# Side-chain changes in a nanobody against a YceI-like protein

The target is a YceI-like domain-containing protein from Actinomycetes.

Target sequence: MNVDGTWQLTMLTGGGEETVELVLRSAGETLNGTFDGRPISEGELRGAEVTFTASITSPLKAKIKCAAALDGDAMRGEAKAIFLTVPFTATRMPTPGNPS

Starting nanobody, numbered sequentially rather than by an antibody scheme: QVQLQESGGGLVQAGGSLRLSCAASGTDFAFSTPGWYRQAPGKERELVASIDFGGRTKYADSVKGRFTISRDNAKNTVYLQMNSLKPEDTAVYYCAVLAYGFLNPGIEKFYWGQGTQVTVSS

This is the structural model for those sequences.
Amino acid sequence: MNVDGTWQLTMLTGGGEETVELVLRSAGETLNGTFDGRPISEGELRGAEVTFTASITSPLKAKIKCAAALDGDAMRGEAKAIFLTVPFTATRMPTPGNPS
Amino acid sequence: QVQLQESGGGLVQAGGSLRLSCAASGTDFAFSTPGWYRQAPGKERELVASIDFGGRTKYADSVKGRFTISRDNAKNTVYLQMNSLKPEDTAVYYCAVLAYGFLNPGIEKFYWGQGTQVTVSS
């Protein structure tokens, strides 16, 4: 339910481990935000299920479909690249000030 | 993790043909530059052919016009068609894949297969 915030998303790709920023803001069951600074699309929050489509630009332009389960300050999920699905995790970044 | 499995090597008479295959797992082949390298006894490993994700090919001068590299991204497989084989083509042939990351530019890693023997008899 508390999906809003800035997340550090880590994905294990063929090139190695990669990390980007994911920003999510919910409006009902709709999710808006950015993936690596680019707007997401088709964002949905259904209970603890988070889905969205992200754009990548290197080495190819592509859209990747992401699905994850929210668990507090963590998410665990998968991204569907062109032919394979790759796993990712995300952890909520602390808010500025007192992160307790 | 990326794993590579070569097949299709063997013994062939000079002038003959072989087709090598390399199946990859653990990466999306669309984000890679696969290739073939070879190493003859007592020699250094050399590039034979590569094909990038845009389909652009490179060949060693010694094989141009005789060898053709191709890829099937849906099967995560790269092929080397070797025609008009010569005894000097005798070597262990290695599949290699330069796999790219797709979230951050400049993230890449080479992976190597175990090799397959090609022997061309005179």

All structures here, and all gains, losses and ties in affinity, are computed rather than measured.

## Tyr111 to Arg

Changing Tyr111 to Arg in the binder's CDR3 loop is expected to reduce affinity. The tyrosine hydrogen-bonds to the backbone of target Gly14, whereas the mutant has no reliable modelled pose. Arginine can also donate hydrogen bonds, but its flexible chain may place them less precisely than a rigid ring does. The starting design remains the incumbent, the best so far.

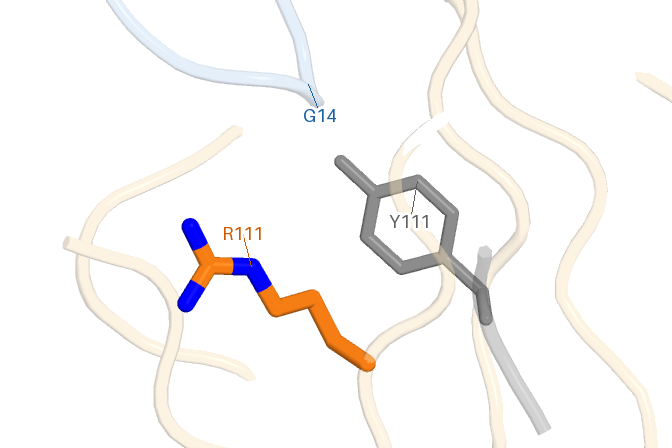
Tyr111 to Arg near target Gly14, with the old side chain gray, the new one orange and target residues blue. Each close-up shows one of several predicted models, with close polar atoms joined by dashes; some don't hold up in repeat predictions, and the text doesn't count them.

## Phe31 to Gln and Asn104 to Tyr

Together, Phe31 to Gln and Asn104 to Tyr are expected to weaken binding. In CDR1, Phe31 lies against the target's nonpolar Ile56, Pro59, Leu60 and Ile82, while Asn104 in CDR3 makes a backbone hydrogen bond to target Glu18. The mutant cannot be placed with confidence. Polar glutamine seems a poor match for that greasy patch, though either change could be responsible.

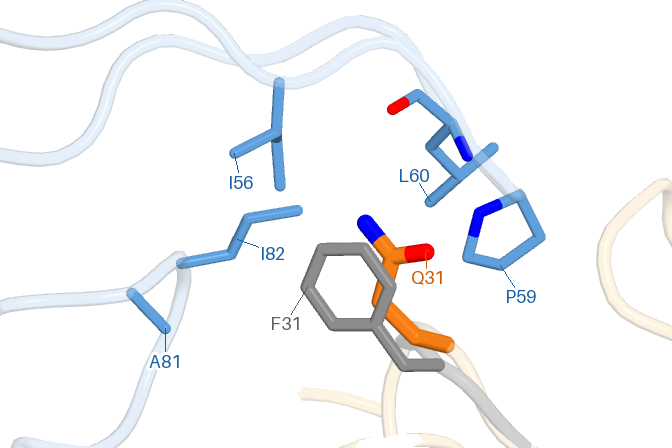
Phe31 to Gln, overlaid on the incumbent's pose, near target Ile56, Pro59, Leu60 and Ile82.

## Ala30 to Asp and Tyr100 to Phe

With Ala30 to Asp in CDR1 and Tyr100 to Phe in CDR3, expected affinity falls. Ala30 touches target Ile82 and Phe83, and Tyr100 rests against target Pro59. No dependable pose emerges. A charge beside nonpolar residues may be costly, but loss of the tyrosine hydroxyl could also matter.

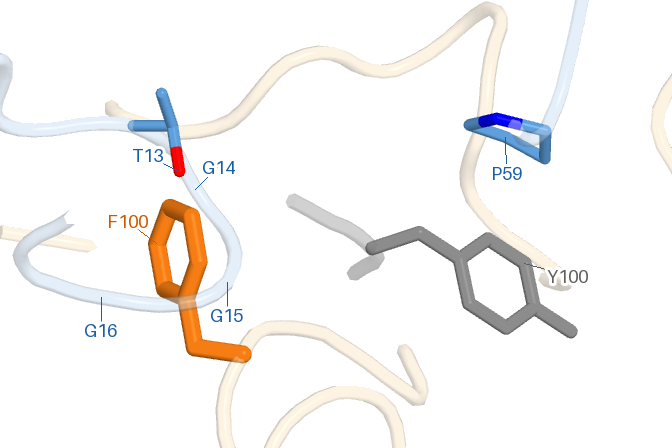
Tyr100 to Phe, overlaid on the incumbent's pose, near target Thr13 to Gly16 and Pro59.

## Tyr100 to Gln

On its own, Tyr100 to Gln is expected to reduce affinity, and the mutant's placement is uncertain. Aromatic rings stack well against proline, so glutamine plausibly gives up a useful contact with target Pro59.

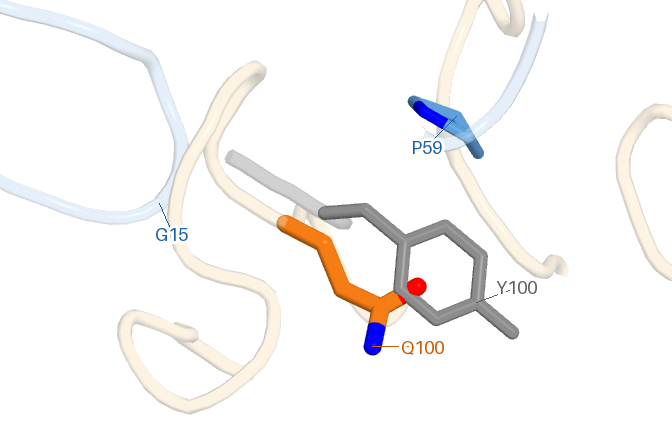
Tyr100 to Gln beside target Gly15 and Pro59.

## Gly26 to Ser and Tyr100 to Asp

Lower affinity is expected from Gly26 to Ser combined with Tyr100 to Asp. Gly26 in CDR1 only grazes target Leu84, while aspartate removes the ring that meets target Pro59. The mutant has no trustworthy pose. This agrees with the glutamine result, although the serine may contribute.

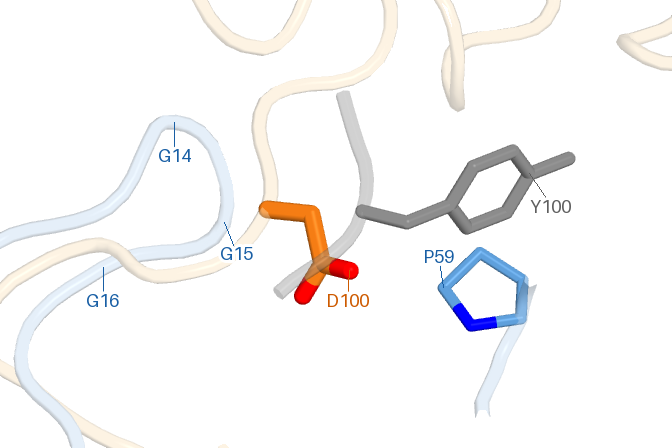
Tyr100 to Asp, overlaid on the incumbent's pose, near target Gly14, Gly15, Gly16 and Pro59.

## Ala30 to Tyr and Leu103 to Arg

The mutant carrying Ala30 to Tyr and Leu103 to Arg is expected to bind less tightly. Leu103 in CDR3 nestles among target Met11, Glu18, Val20 and Phe35, and its backbone hydrogen-bonds to Glu18. No convincing pose is found. Arginine may bring charge into a largely hydrophobic site, and tyrosine may crowd target Ile82 and Phe83.

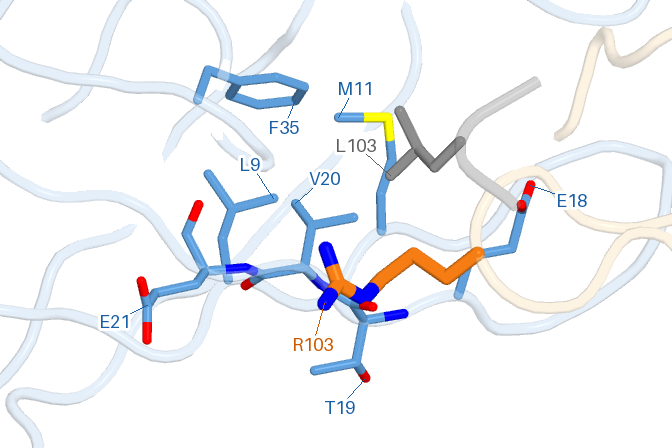
Leu103 to Arg, overlaid on the incumbent's pose, near target Met11, Glu18, Val20 and Phe35.

## Gly26 to Asn and Ala99 to Tyr

Gly26 to Asn with Ala99 to Tyr is expected to lower affinity and leaves the pose unresolved. Ala99 in CDR3 sits against target Gly14, where a large ring may not fit. Replacing Gly26, at the edge of the contact, could also restrict the shape of CDR1. The starting design is still the incumbent.

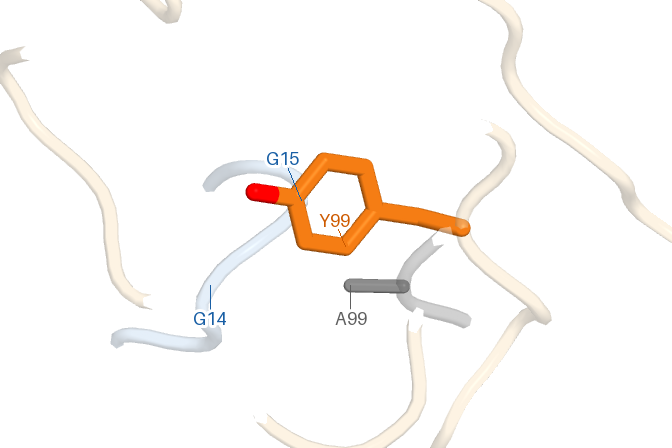
Ala99 to Tyr beside target Gly14 and Gly15.

## Phe102 to Ile

Phe102 to Ile, in CDR3, is expected to enhance affinity. Phenylalanine contacts target Met11, Thr13 and Ile56. Isoleucine keeps Met11 and Ile56, exchanges Thr13 for Leu60 and Leu84, and preserves the backbone hydrogen bond to target Glu18.

Nearby, binder Tyr100 gains a backbone hydrogen bond with target Gly15, and binder Pro105 meets target Ser58. Binder Asp28 loses its hydrogen bonds to the backbone of target Ile82 and Phe83, along with its packing against Phe83. The compact, beta-branched isoleucine may seat CDR3 well enough to outweigh those losses. This mutant becomes the incumbent.

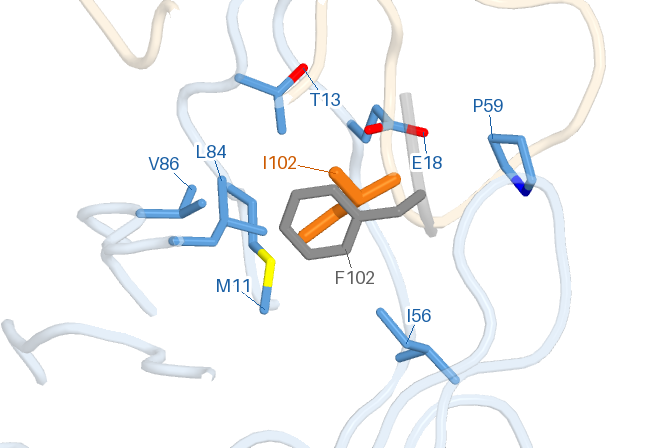
Phe102 to Ile among target Met11, Thr13, Glu18, Ile56 and Leu84.

## Asp28 to Tyr and Glu108 to Lys

Expected affinity rises with Asp28 to Tyr in CDR1 and Glu108 to Lys in CDR3. Aspartate at this stage rests only against target Leu84, whereas tyrosine spans Thr13, Gly14 and Leu84. Residue 108 just brushes target Gly15 with either charge.

Elsewhere, binder Ile102 gains a backbone hydrogen bond with target Leu60, and binder Tyr111 settles against target Gly14. Binder Pro105 shifts from target Ser58 to Pro59, and binder Leu103 leaves target Met11. The ring's broader coverage is a plausible cause of the gain, but neither change is tested alone. Both are carried into the new incumbent.

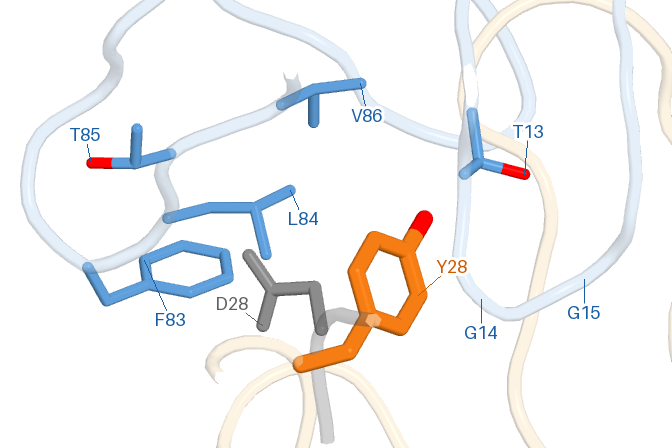
Asp28 to Tyr near target Thr13, Gly14, Phe83 and Leu84.

## Tyr28 to Ser and Ile102 to Leu

Tyr28 to Ser plus Ile102 to Leu is expected to reduce affinity sharply. Serine trades the ring's broad contact for a hydrogen bond to the backbone of target Phe83. Leucine retains target Ile56 and Glu18 and reaches Met11, but loses both the packing and the backbone hydrogen bond with Leu60.

Some neighboring contacts appear, while binder Phe31, Pro105 and Tyr111 each lose one. The missing ring, the altered branching at 102, or both may loosen the fit, so the incumbent stays.

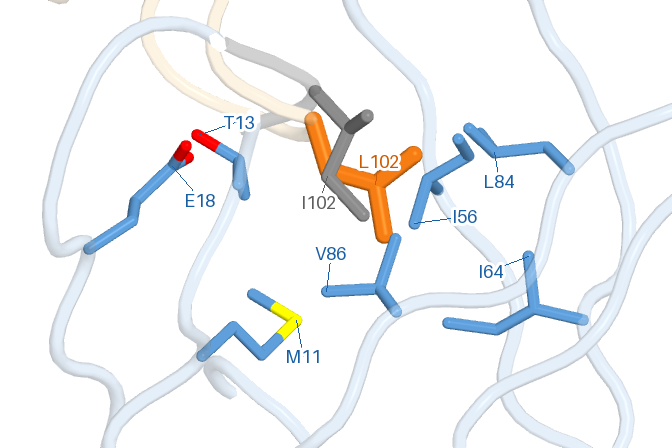
Ile102 to Leu among target Met11, Thr13, Glu18, Ile56 and Leu84.

## Tyr28 to Arg, Tyr100 to Ser and Ile102 to Asp

A large drop in affinity is expected from Tyr28 to Arg, Tyr100 to Ser and Ile102 to Asp. The mutant has no reliable pose. It removes the ring over target Thr13, Gly14 and Leu84 and puts a charge where isoleucine meets target Ile56 and Leu60. Both seem costly, while Tyr100 only skims target Thr13 and Gly15 in this incumbent. Their separate effects are unknown.

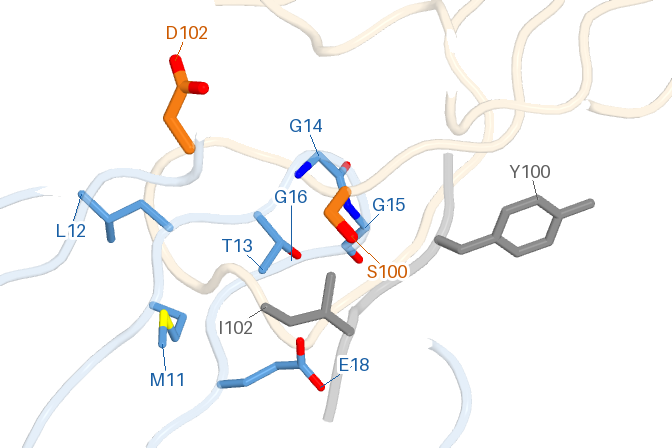
Ile102 to Asp and Tyr100 to Ser, overlaid on the incumbent's pose, near target Met11 to Gly16 and Glu18.

## Tyr100 to Gly and Gly101 to Asn

Tyr100 to Gly with Gly101 to Asn is expected to weaken binding greatly, and no credible pose results. Both original residues touch the target only lightly, around Thr13 and Gly15, so direct contacts do not explain the size of the loss. Moving a glycine along the loop may disturb the CDR3 shape that presents Ile102 and Leu103.

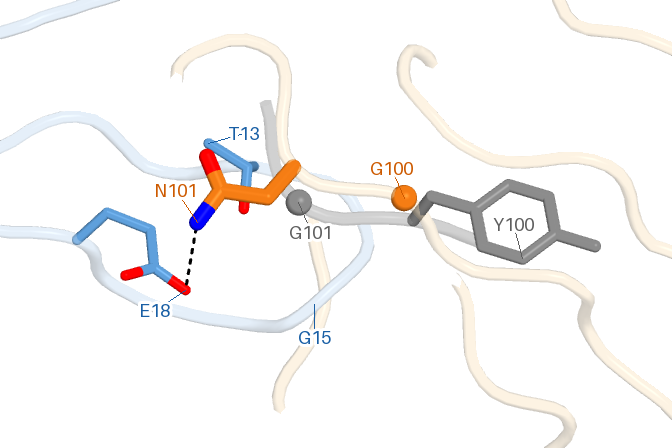
Gly101 to Asn and Tyr100 to Gly near target Thr13, Gly15 and Glu18.

## Phe31 to Trp, Phe53 to Leu and Ile107 to Val

The combination of Phe31 to Trp, Phe53 to Leu and Ile107 to Val is expected to enhance affinity. In the incumbent, Phe31 contacts target Pro59, Leu60 and Phe83. The larger tryptophan gives up Phe83 but adds Ile56, Ser58 and Leu84. In CDR2, leucine reaches target Pro59 and Leu60, where Phe53 no longer has a stable contact. Val107 in CDR3 keeps isoleucine's contacts with target Gly15, Gly16 and Glu18.

Binder Tyr100 regains target Pro59. Binder Ile102 leaves target Leu60, touches Thr13 and forms a backbone hydrogen bond with Thr57, while binder Leu103 loses its packing against target Glu18. Fuller coverage of the target's Pro59 loop may explain the gain, though no single change can be credited. All three pass into the new incumbent.

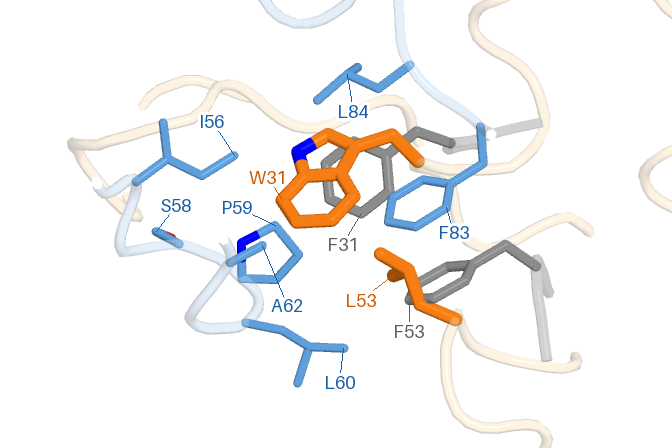
Phe31 to Trp and Phe53 to Leu near target Ile56, Ser58, Pro59, Leu60 and Leu84.

## Thr27 to Met, Leu103 to Glu and Lys108 to Glu

Much lower affinity is expected for Thr27 to Met, Leu103 to Glu and Lys108 to Glu. Leu103 now lies against target Val20, Phe35 and Asp36, with backbone hydrogen bonds to Glu18 and Thr57. Lys108 pairs its backbone with target Gly15, and Thr27 in CDR1 is peripheral. The mutant cannot be positioned reliably. Glutamate at 103 plausibly suffers from both nonpolar and acidic neighbors, although the other changes may share the blame.

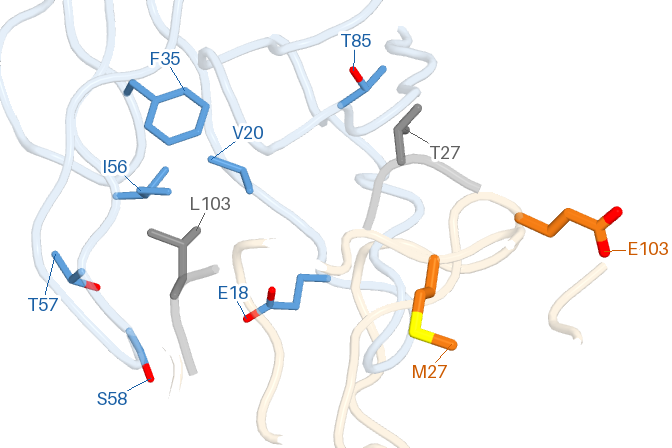
Leu103 to Glu and Thr27 to Met, overlaid on the incumbent's pose, with target Glu18, Val20, Phe35, Thr57 and Thr85.

## Arg56 to Ser and Gly106 to Asp

Arg56 to Ser in CDR2 and Gly106 to Asp in CDR3 are expected to leave affinity essentially unchanged. Neither position makes a lasting target contact before or after, and the loss of binder Pro105's contact with target Ser58 appears tolerable. The incumbent is retained.

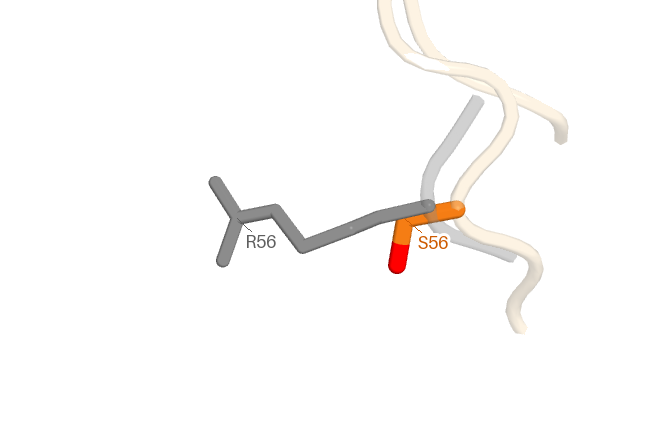
Arg56 to Ser, with no target residue close enough to draw.

## Arg56 to Ser and Phe110 to Glu

Pairing Arg56 to Ser with Phe110 to Glu is expected to reduce affinity. Neither position holds the target directly, yet binder Tyr100 loses its backbone hydrogen bond with target Gly15, and binder Leu103 leaves target Asp36. Because Ser56 is tolerated in the previous mutant, suspicion falls on replacing Phe110, which may support CDR3 from within. Neither change is kept.

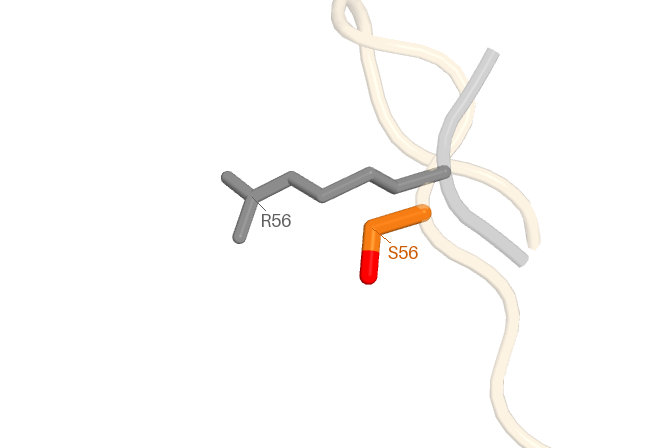
Arg56 to Ser, shown without target residues because none lies nearby.

## What the target wants from a binder

The best design overall carries Asp28 to Tyr, Phe31 to Trp, Phe53 to Leu, Phe102 to Ile, Ile107 to Val and Glu108 to Lys. Its interface is modelled with confidence, and its expected affinity is far higher than the starting design's.

Final sequence: QVQLQESGGGLVQAGGSLRLSCAASGTYFAWSTPGWYRQAPGKERELVASIDLGGRTKYADSVKGRFTISRDNAKNTVYLQMNSLKPEDTAVYYCAVLAYGILNPGVKKFYWGQGTQVTVSS

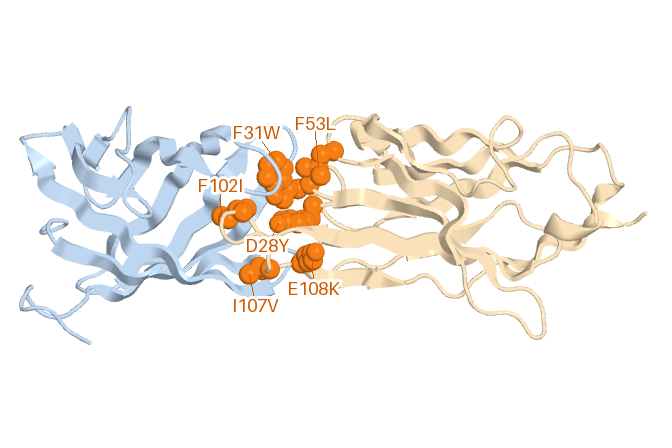
The final complex, with the target pale blue, the binder pale orange and side chains that differ from the start as orange spheres.

The predictions favor a CDR3 that combines hydrophobic anchors with backbone hydrogen bonds. Isoleucine suits binder position 102, against target Met11, Thr13 and Ile56, and leucine suits 103, against target Val20 and Phe35. The binder's backbone at 102 to 104 bonds to target Glu18, with further links from 102 and 103 to the target's Thr57 loop, and from 100 and 108 to target Gly15.

Around this core, the predictions favor aromatic and nonpolar coverage. Binder Tyr28 bridges target Thr13, Gly14 and Leu84, while Trp31, Leu53 and Tyr100 gather around target Pro59. Binder Tyr111 supplies a hydrogen bond to the backbone of target Gly14. Of these, only the tyrosines at 100 and 111 are supported by single changes.

Mutants with charge at binder positions 102 or 103, a polar residue at 31, or replacements for the small Ala30, Ala99 and Gly101 all fare worse in prediction, though always alongside other changes. These substitutions are best avoided, as is a charge at 110, where even a residue with no steady target contact may help hold the binding loop in shape.